# Side-chain changes in a minibinder against barstar

The target was barstar, an inhibitor of the ribonuclease barnase, from Pseudomonadota. All structures and binding outcomes here came from computed predictions, not measurements.

Target sequence: MKTTFIIDGQNVSDIPSFYSEINRVFMADEDWKLGPSLDALNDMFHGGVGAIKGDEPVTLIWKDMEKNRGDLGLEVTRKFYQEKLKHPGIYDVPGIKQSLIELENGTGPTYFDIVLQIIADHANIELLAR

Starting design: GLNVVRIAFAKIFKMVAGYYSEEEREELRLELREVNRPFYASGEPPDPAAVEAIFEKYPKVKEAYEELRAAGELDGPL

Backbone model:
């Protein structure tokens, strides 16, 4: 039997609210919250934390996913990279600048696209857009 | 490495899955989540003593970690 999780896209409008929804769906039984990190999200989908337990089959229903494609699209992603550029001691500034160039010319992924790729890297997860 | 802020669960767990039983993988998963908890919650590095305890109990995890470190692959693009 596959375990089913539902992301309600009506609750999502930006990166903070996306992680609020992730915490609501996947971290309900934890006494702490997942921070807004793509590395943490990736580990969560691998079963490193939260409700997903390793490699068992999972159905992930993403309601209003096409709305969220826009919500986590170009503008959100541009701001995401621009914020990282403010902290050159932490982030690879040349790499971030290149990512921003690729974003702006349409050859690089949006934040939404990065999230989809993370999910796609997990063969046990079947993503259903609703 | 400069951005060694967690045991890279996603990469390492895949690398070692074939060396451990289902019961051992479940135990490893639970222990790794606890060691990585500071990172998952707030981006803080794990306790070095807790990392060393994992490596002693799970030699293949240590080998995978060292292989990724040597290859410069401990830090993800994310």
């Amino acid at each position: 039997m596959k375990t089913t999780f539902i992301i309600d896209g009506q609750n999502v409008s930006d990166i903070p609210s996306f992680y609020s929804e992730i915490n609501r769906v996947f971290m309900a039984d934890e006494d702490w919250k997942l921070g807004p990190s793509l590395d943490a999200l990736n580990d969560m989908f691998h079963g490193g934390v939260g409700a997903i337990k390793g490699d068992e089959p999972v159905t992930l229903i993403w309601k209003d996913m096409e709305k969220n494609r826009g919500d986590l699209g170009l503008e959100v992603t541009r701001k995401f990279y621009q914020e990282k550029l403010k902290h050159p001691g932490i982030y690879d500034v040349p790499g971030i600048k290149q990512s921003l160039i690729e974003l702006e010319n349409g050859t690089g992924p949006t934040y939404f696209d990065i999230v989809l790729q993370i999910i796609a890297d997990h063969a046990n997860i079947e993503l259903l857009a609703r | 490495g400069l951005n060694v802020v967690r045991i890279a669960f996603a990469k390492i767990f895949k690398m070692v899955a074939g060396y451990y039983s289902e019961e051992e993988r479940e135990e490893l998963r639970l222990e790794l989540r606890e060691v990585n908890r500071p990172f998952y919650a707030s981006g803080e590095p794990p306790d070095p003593a807790a990392v060393e305890a994992i490596f002693e109990k799970y030699p293949k995890v240590k080998e995978a970690y060292e292989e990724l470190r040597a290859a410069g692959e401990l830090d993800g693009p994310l």

The 78-residue binder met the target with two helices and the loops near its ends. On helix 1, F9, A10 and K14 gathered around target H46. On helix 2, R29 hydrogen-bonded to the backbone of target G47, while Y40 lay against target W32, A40 and V49 and hydrogen-bonded to target D43. From the loops, R6 formed salt bridges with target D39 and D43, and L78 rested on target L38, D39 and I118.

Each mutant was made from and compared with the reference, the best design so far.

## 1. R33Y and A41G

This mutant was predicted to impair binding. On helix 2, R33 had paired with target E30, and A41 had touched target W32. The mutant could not be placed reliably, so its contacts were unknown. Glycine may have loosened the helix, but the two changes were not separated.

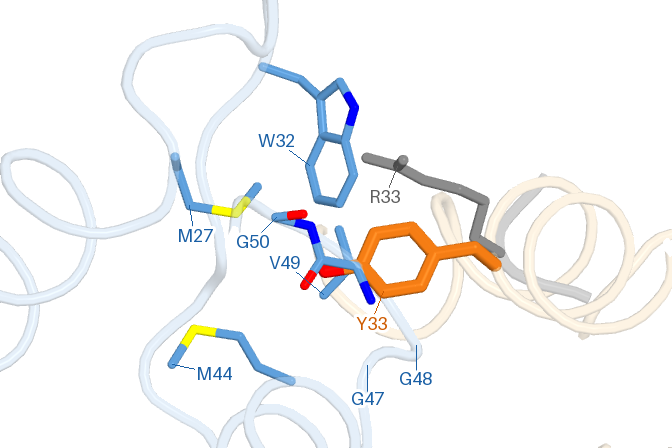
R33Y overlaid on the reference pose near target W32, G48 and V49, with the old side chain gray, the new one orange and target residues blue. Dashes in these pictures mark polar contacts in a single prediction; a bond that most other predictions lack is treated as absent in the text.

## 2. Y40V and A41E

Predicted binding was severely impaired, and no dependable pose emerged. Valine lacks the ring and hydroxyl with which Y40 had covered target W32 and V49 and bonded to target D43. Glutamate also put a charge where A41 had met the target's tryptophan. Either could have contributed.

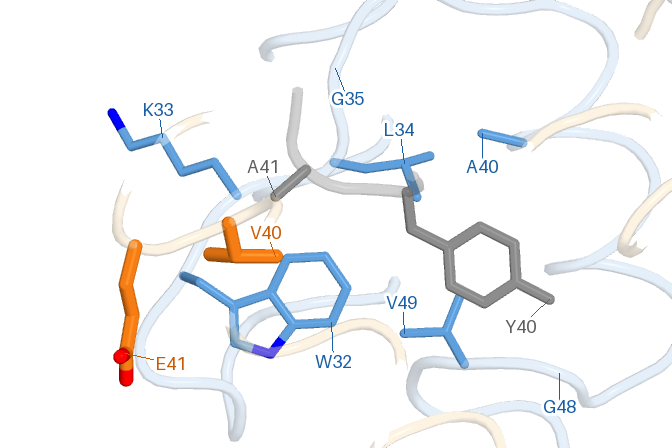
Y40V and A41E overlaid on the reference pose near target W32, G35, A40 and V49.

## 3. F9Y and F13S

These helix 1 changes were predicted to improve binding greatly, and the mutant became the reference. Y9 kept the phenylalanine's contacts with target D43, H46, G47 and G48 and added a backbone hydrogen bond to that aspartate. F13 had made no lasting contact, whereas S13 hydrogen-bonded to target H46. The new polar contacts may have outweighed the loss of R6's salt bridge to target D43.

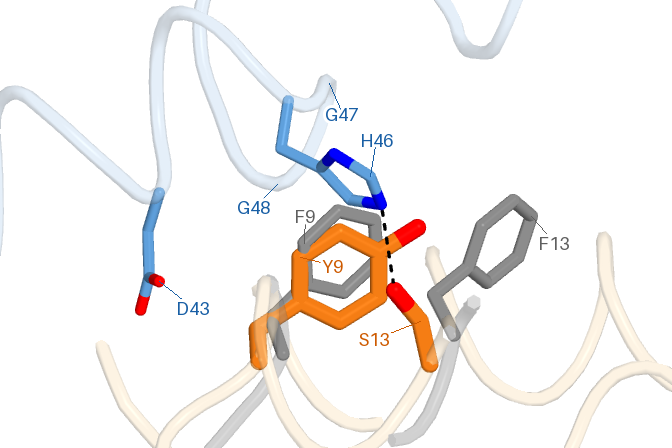
F9Y and F13S beside target D43, H46, G47 and G48.

## 4. R6E and Y40L

The pair was predicted to impair binding sharply. In the N-terminal loop, E6 replaced a salt bridge to target D39 with a negative charge near target D39 and D43. L40 still touched target W32, A40 and V49 but lost the hydrogen bond to target D43. Repulsion and the missing hydroxyl were both plausible causes.

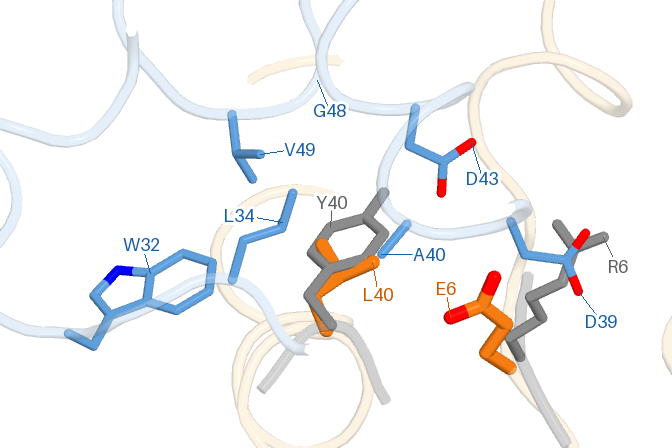
Y40L and R6E among target W32, D39, D43 and V49.

## 5. R6Y and L78R

Predicted binding improved, and both changes were carried forward. Y6 stayed against target D39 without the old salt bridge. At the C-terminus, L78 had only grazed the target in the reference. R78 packed against target L38 and D39, making a salt bridge and a backbone hydrogen bond to the latter. Arginine's long aliphatic stem and charged tip probably suited these adjacent nonpolar and acidic residues.

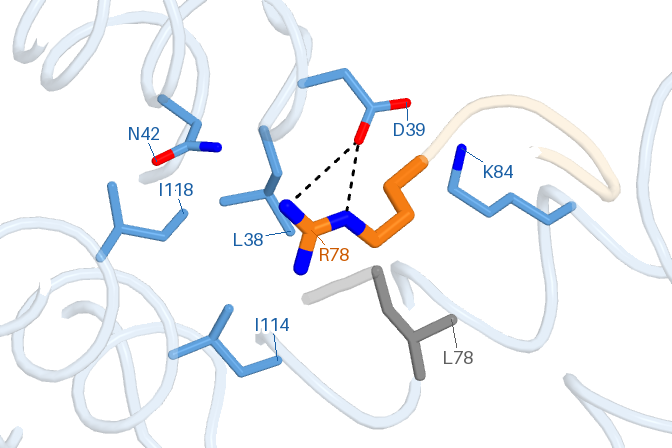
L78R near target L38, D39 and K84, with the old binder overlaid on the new pose.

## 6. R37G and R78I

Replacing these arginines was predicted to impair binding. On helix 2, G37 gave up a salt bridge to target D31 and packing against target W32. I78 still reached target L38 but no longer engaged target D39. Losing charge pairs with an acidic surface was a likely cost, and glycine may also have weakened the helix.

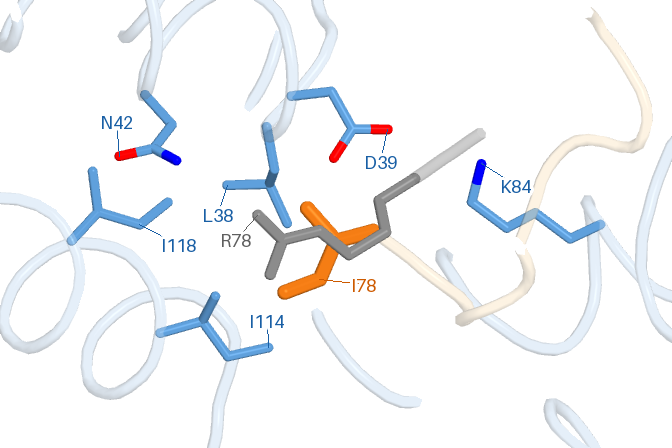
R78I beside target L38, D39 and I118.

## 7. S13K and M15A

Predicted binding was about the same, so the reference stood. K13 exchanged serine's hydrogen bond to target H46 for one to that residue's backbone and added a salt bridge to target D55. However, A10 and K14 lost packing contacts, perhaps cancelling the gain. Position 15 on helix 1 had no lasting contact in either form.

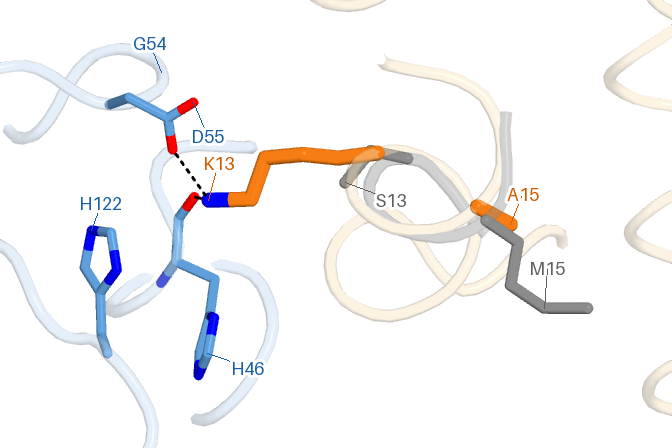
S13K and M15A with target H46, D55 and H122.

## 8. A49E and D75R

These changes left predicted binding essentially unchanged and were not kept. Position 49, on helix 3, stayed out of contact. In the C-terminal loop, D75 had only brushed target D92, while R75 formed a salt bridge with it. A charge pair made from a flexible loop may have been worth little.

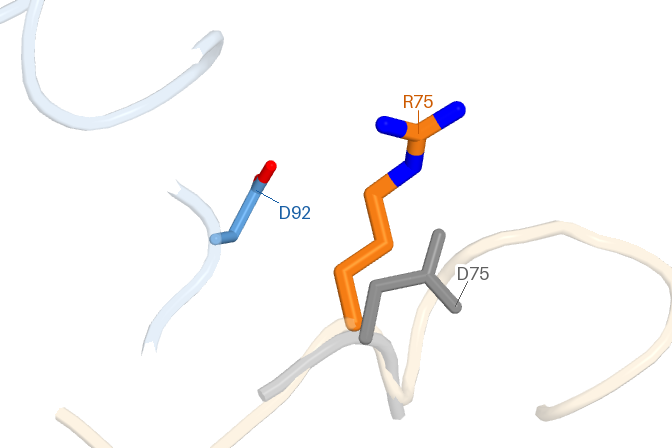
D75R beside target D92.

## 9. R29Q and R37D

This mutant was predicted to impair binding strongly. Q29 preserved the hydrogen bond to the backbone of target G47 but lost arginine's packing on target G47 and K53. D37 still touched target W32 but could not pair with target D31. A10 and K14 also lost contacts, suggesting that the effect spread to helix 1.

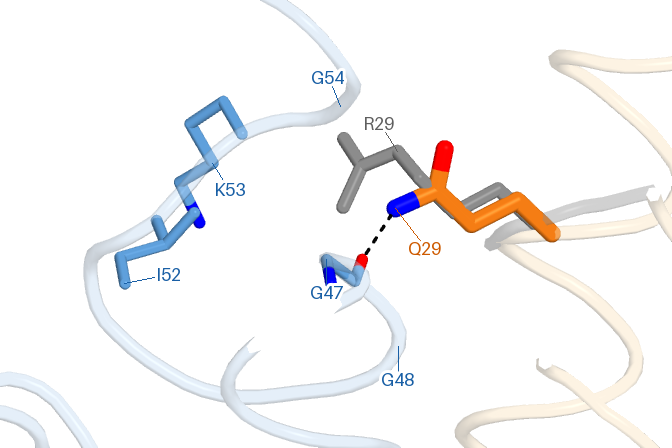
R29Q near target G47, G48 and K53.

## 10. R29W and N36L

A large impairment of binding was predicted. W29 lay against target G48 and V49 without the hydrogen bond to target G47, and Y9 lost its packing on target D43, G47 and G48. The bulky indole may have disturbed Y9's seat on this glycine-rich loop. Further along helix 2, L36 lost asparagine's faint contact with target D43.

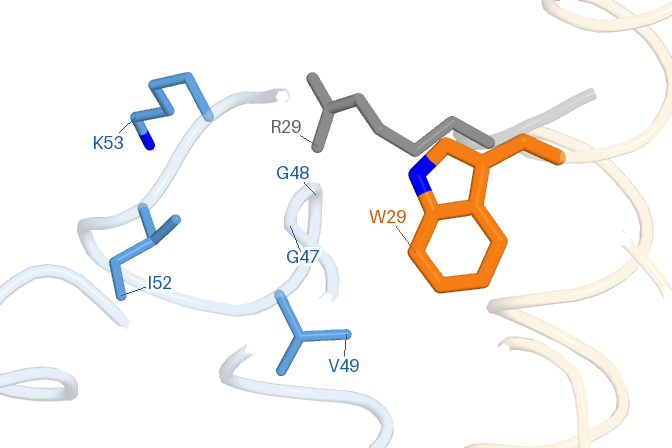
R29W beside target G47, G48 and V49.

## 11. A10I and K14A

Predicted binding hardly moved, and the reference was retained. I10 kept the backbone hydrogen bond to target D43 and contact with target H46, trading packing on target N42 and D43 for target H122. K14's packing and S13's hydrogen bond to target H46 both disappeared, so neither seemed essential in this setting.

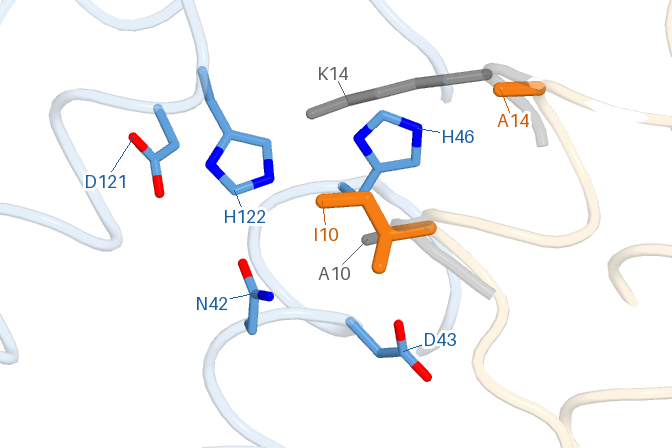
A10I and K14A near target N42, D43, H46 and H122.

## 12. A10E and R33M

Together these were predicted to impair binding. E10 gained a hydrogen bond to target N42 but brought its carboxylate close to target D43. M33 touched target V49 in place of the salt bridge to target E30. Repulsion at position 10 was a reasonable explanation, though it was not tested alone.

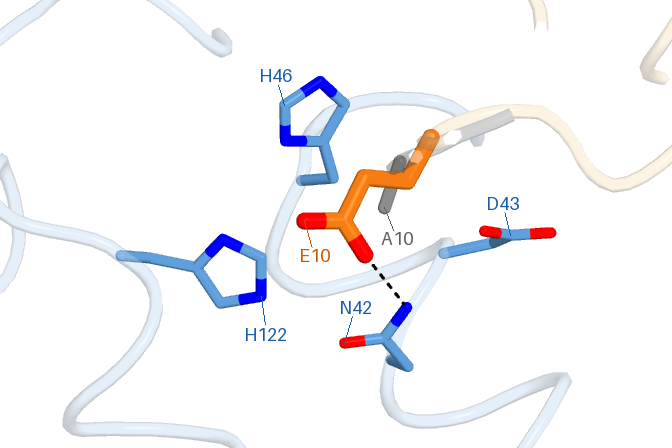
A10E beside target N42, D43 and H46.

## 13. R33H and Y40Q

Predicted binding was heavily impaired, and the binder shifted on the target. Q40 hydrogen-bonded to the backbone of target K33 and G35 but lost tyrosine's contacts with target A40, D43 and V49. H33 met target W32 instead of target E30. Glutamine apparently could not replace a ring spanning the nonpolar patch and the aspartate.

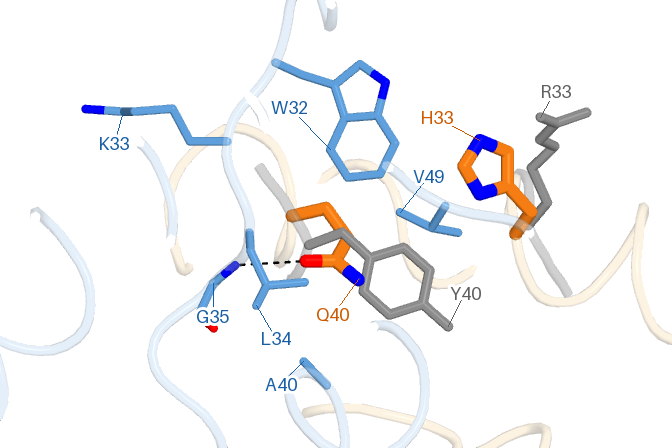
Y40Q and R33H near target W32, K33, L34 and G35, with the old binder overlaid on the new pose.

## 14. D75E and R78P

These C-terminal changes were predicted to impair binding severely. P78 touched target Y81, abandoning arginine's packing on target L38 and its bonds to target D39, while P77 came away from target Y91. E75, like the aspartate before it, made only a glancing contact. Proline, uncharged and lacking a backbone NH, probably redirected the tail.

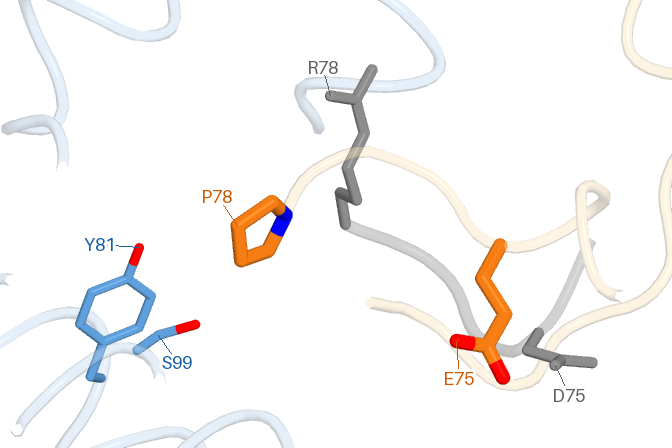
R78P and D75E with target Y81 and S99, the old binder overlaid on the new pose.

## 15. Y6M and A41S

The mutant was predicted to impair binding. M6 still touched target D39, and S41 still touched target W32. Elsewhere, A10 lost contact with target N42 and R29 lost packing on target G47, but these small differences did not clearly explain the result.

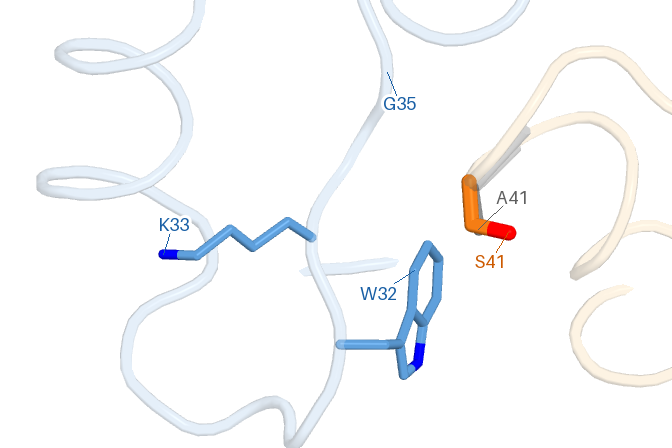
A41S beside target W32, K33 and G35.

## 16. R29L and F39W

Modelled binding was greatly impaired. On helix 2, W39 replaced phenylalanine's packing on target D39 with a hydrogen bond and reached target I90 and Y91. L29 touched target G48 but could not donate arginine's hydrogen bond to target G47, and Y9 lost packing on target D43 and G47. Those losses may have outweighed the tryptophan's new contacts.

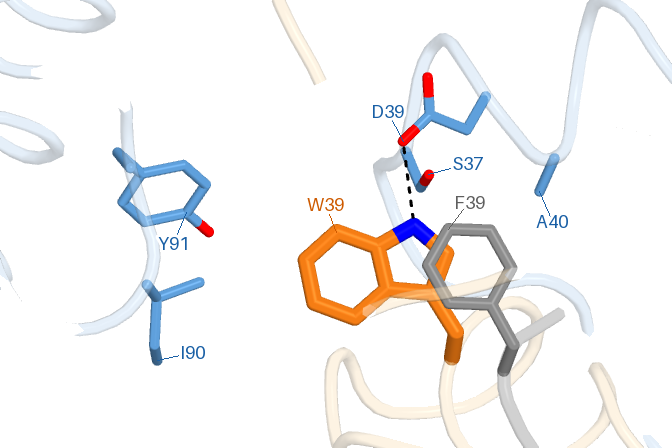
F39W near target D39, I90 and Y91.

## 17. A10I and S13T

This combination was predicted to impair binding sharply. I10 touched target N42 and H46, but both it and Y9 lost their backbone hydrogen bonds to target D43. T13 only skimmed target H46, to which serine had bonded. Since A10I had been tolerated alongside K14A, suspicion fell on threonine, or on two β-branched residues crowding neighboring turns of the helix.

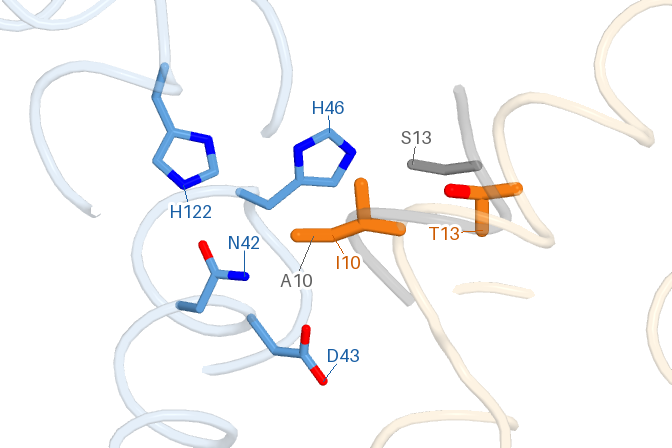
A10I and S13T beside target N42, D43 and H46.

## 18. A8P and R33A

These changes were predicted to improve binding, and the mutant became the reference. A33 only brushed target G48 and V49, giving up the salt bridge to target E30 but removing a positive charge near target K53. P8, just before helix 1, grazed target D43 as alanine had. Less repulsion or a stiffer helix entry could have helped, though the contacts did not settle the cause.

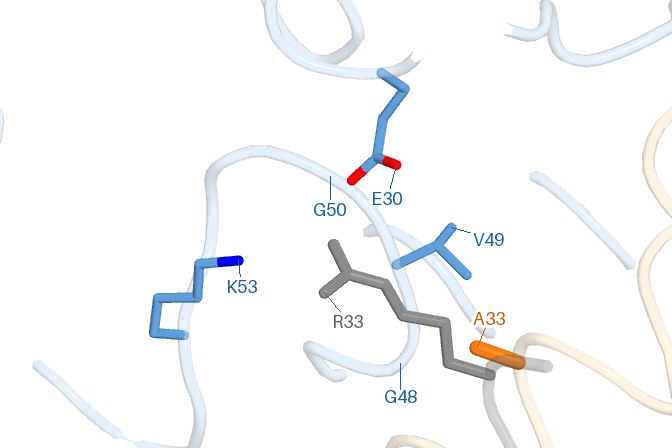
R33A near target E30, G48, V49 and K53.

## The best design

Mutant 18 ranked best overall. It carried R6Y, A8P, F9Y, F13S, R33A and L78R, which together were predicted to improve binding greatly over the start, and its interface was modelled with confidence.

Final sequence: GLNVVYIPYAKISKMVAGYYSEEEREELRLELAEVNRPFYASGEPPDPAAVEAIFEKYPKVKEAYEELRAAGELDGPR

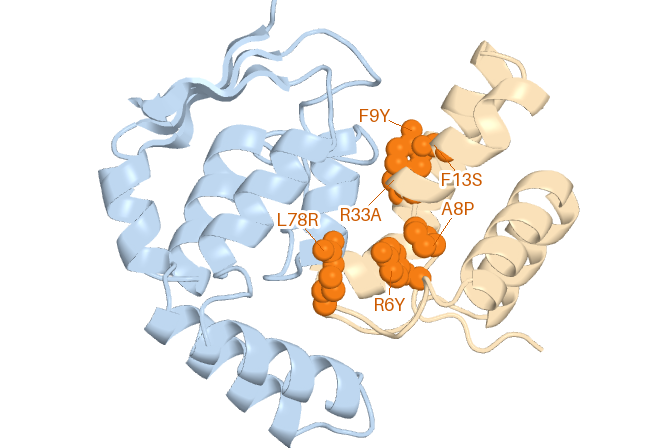
The final complex, with the target pale blue, the binder pale orange and side chains that differ from the start as orange spheres.

## What barstar wanted from a binder

Because changes came in pairs, preferences at single positions remained inferences. The predictions favored an interface built around target D43, which received backbone hydrogen bonds from binder Y9 and A10 and a further hydrogen bond from binder Y40. That tyrosine also covered target W32, A40 and V49. Around this center, they favored arginine at binder position 29 for the backbone of target G47, and arginine at 78 for target L38 and D39. The best design also had tyrosine at 6, proline at 8, arginine at 37, and small side chains at 10, 13, 33 and 41.

The predictions disfavored every mutant that replaced binder Y40, R29, R37 or R78, those with acidic residues at 6 or 10 beside the target's aspartates, and I10 combined with T13. Extra salt bridges to outlying target D55 or D92 brought no clear predicted gain, so preserving the central hydrogen bonds and aromatic packing appeared to matter more than adding contacts at the edge.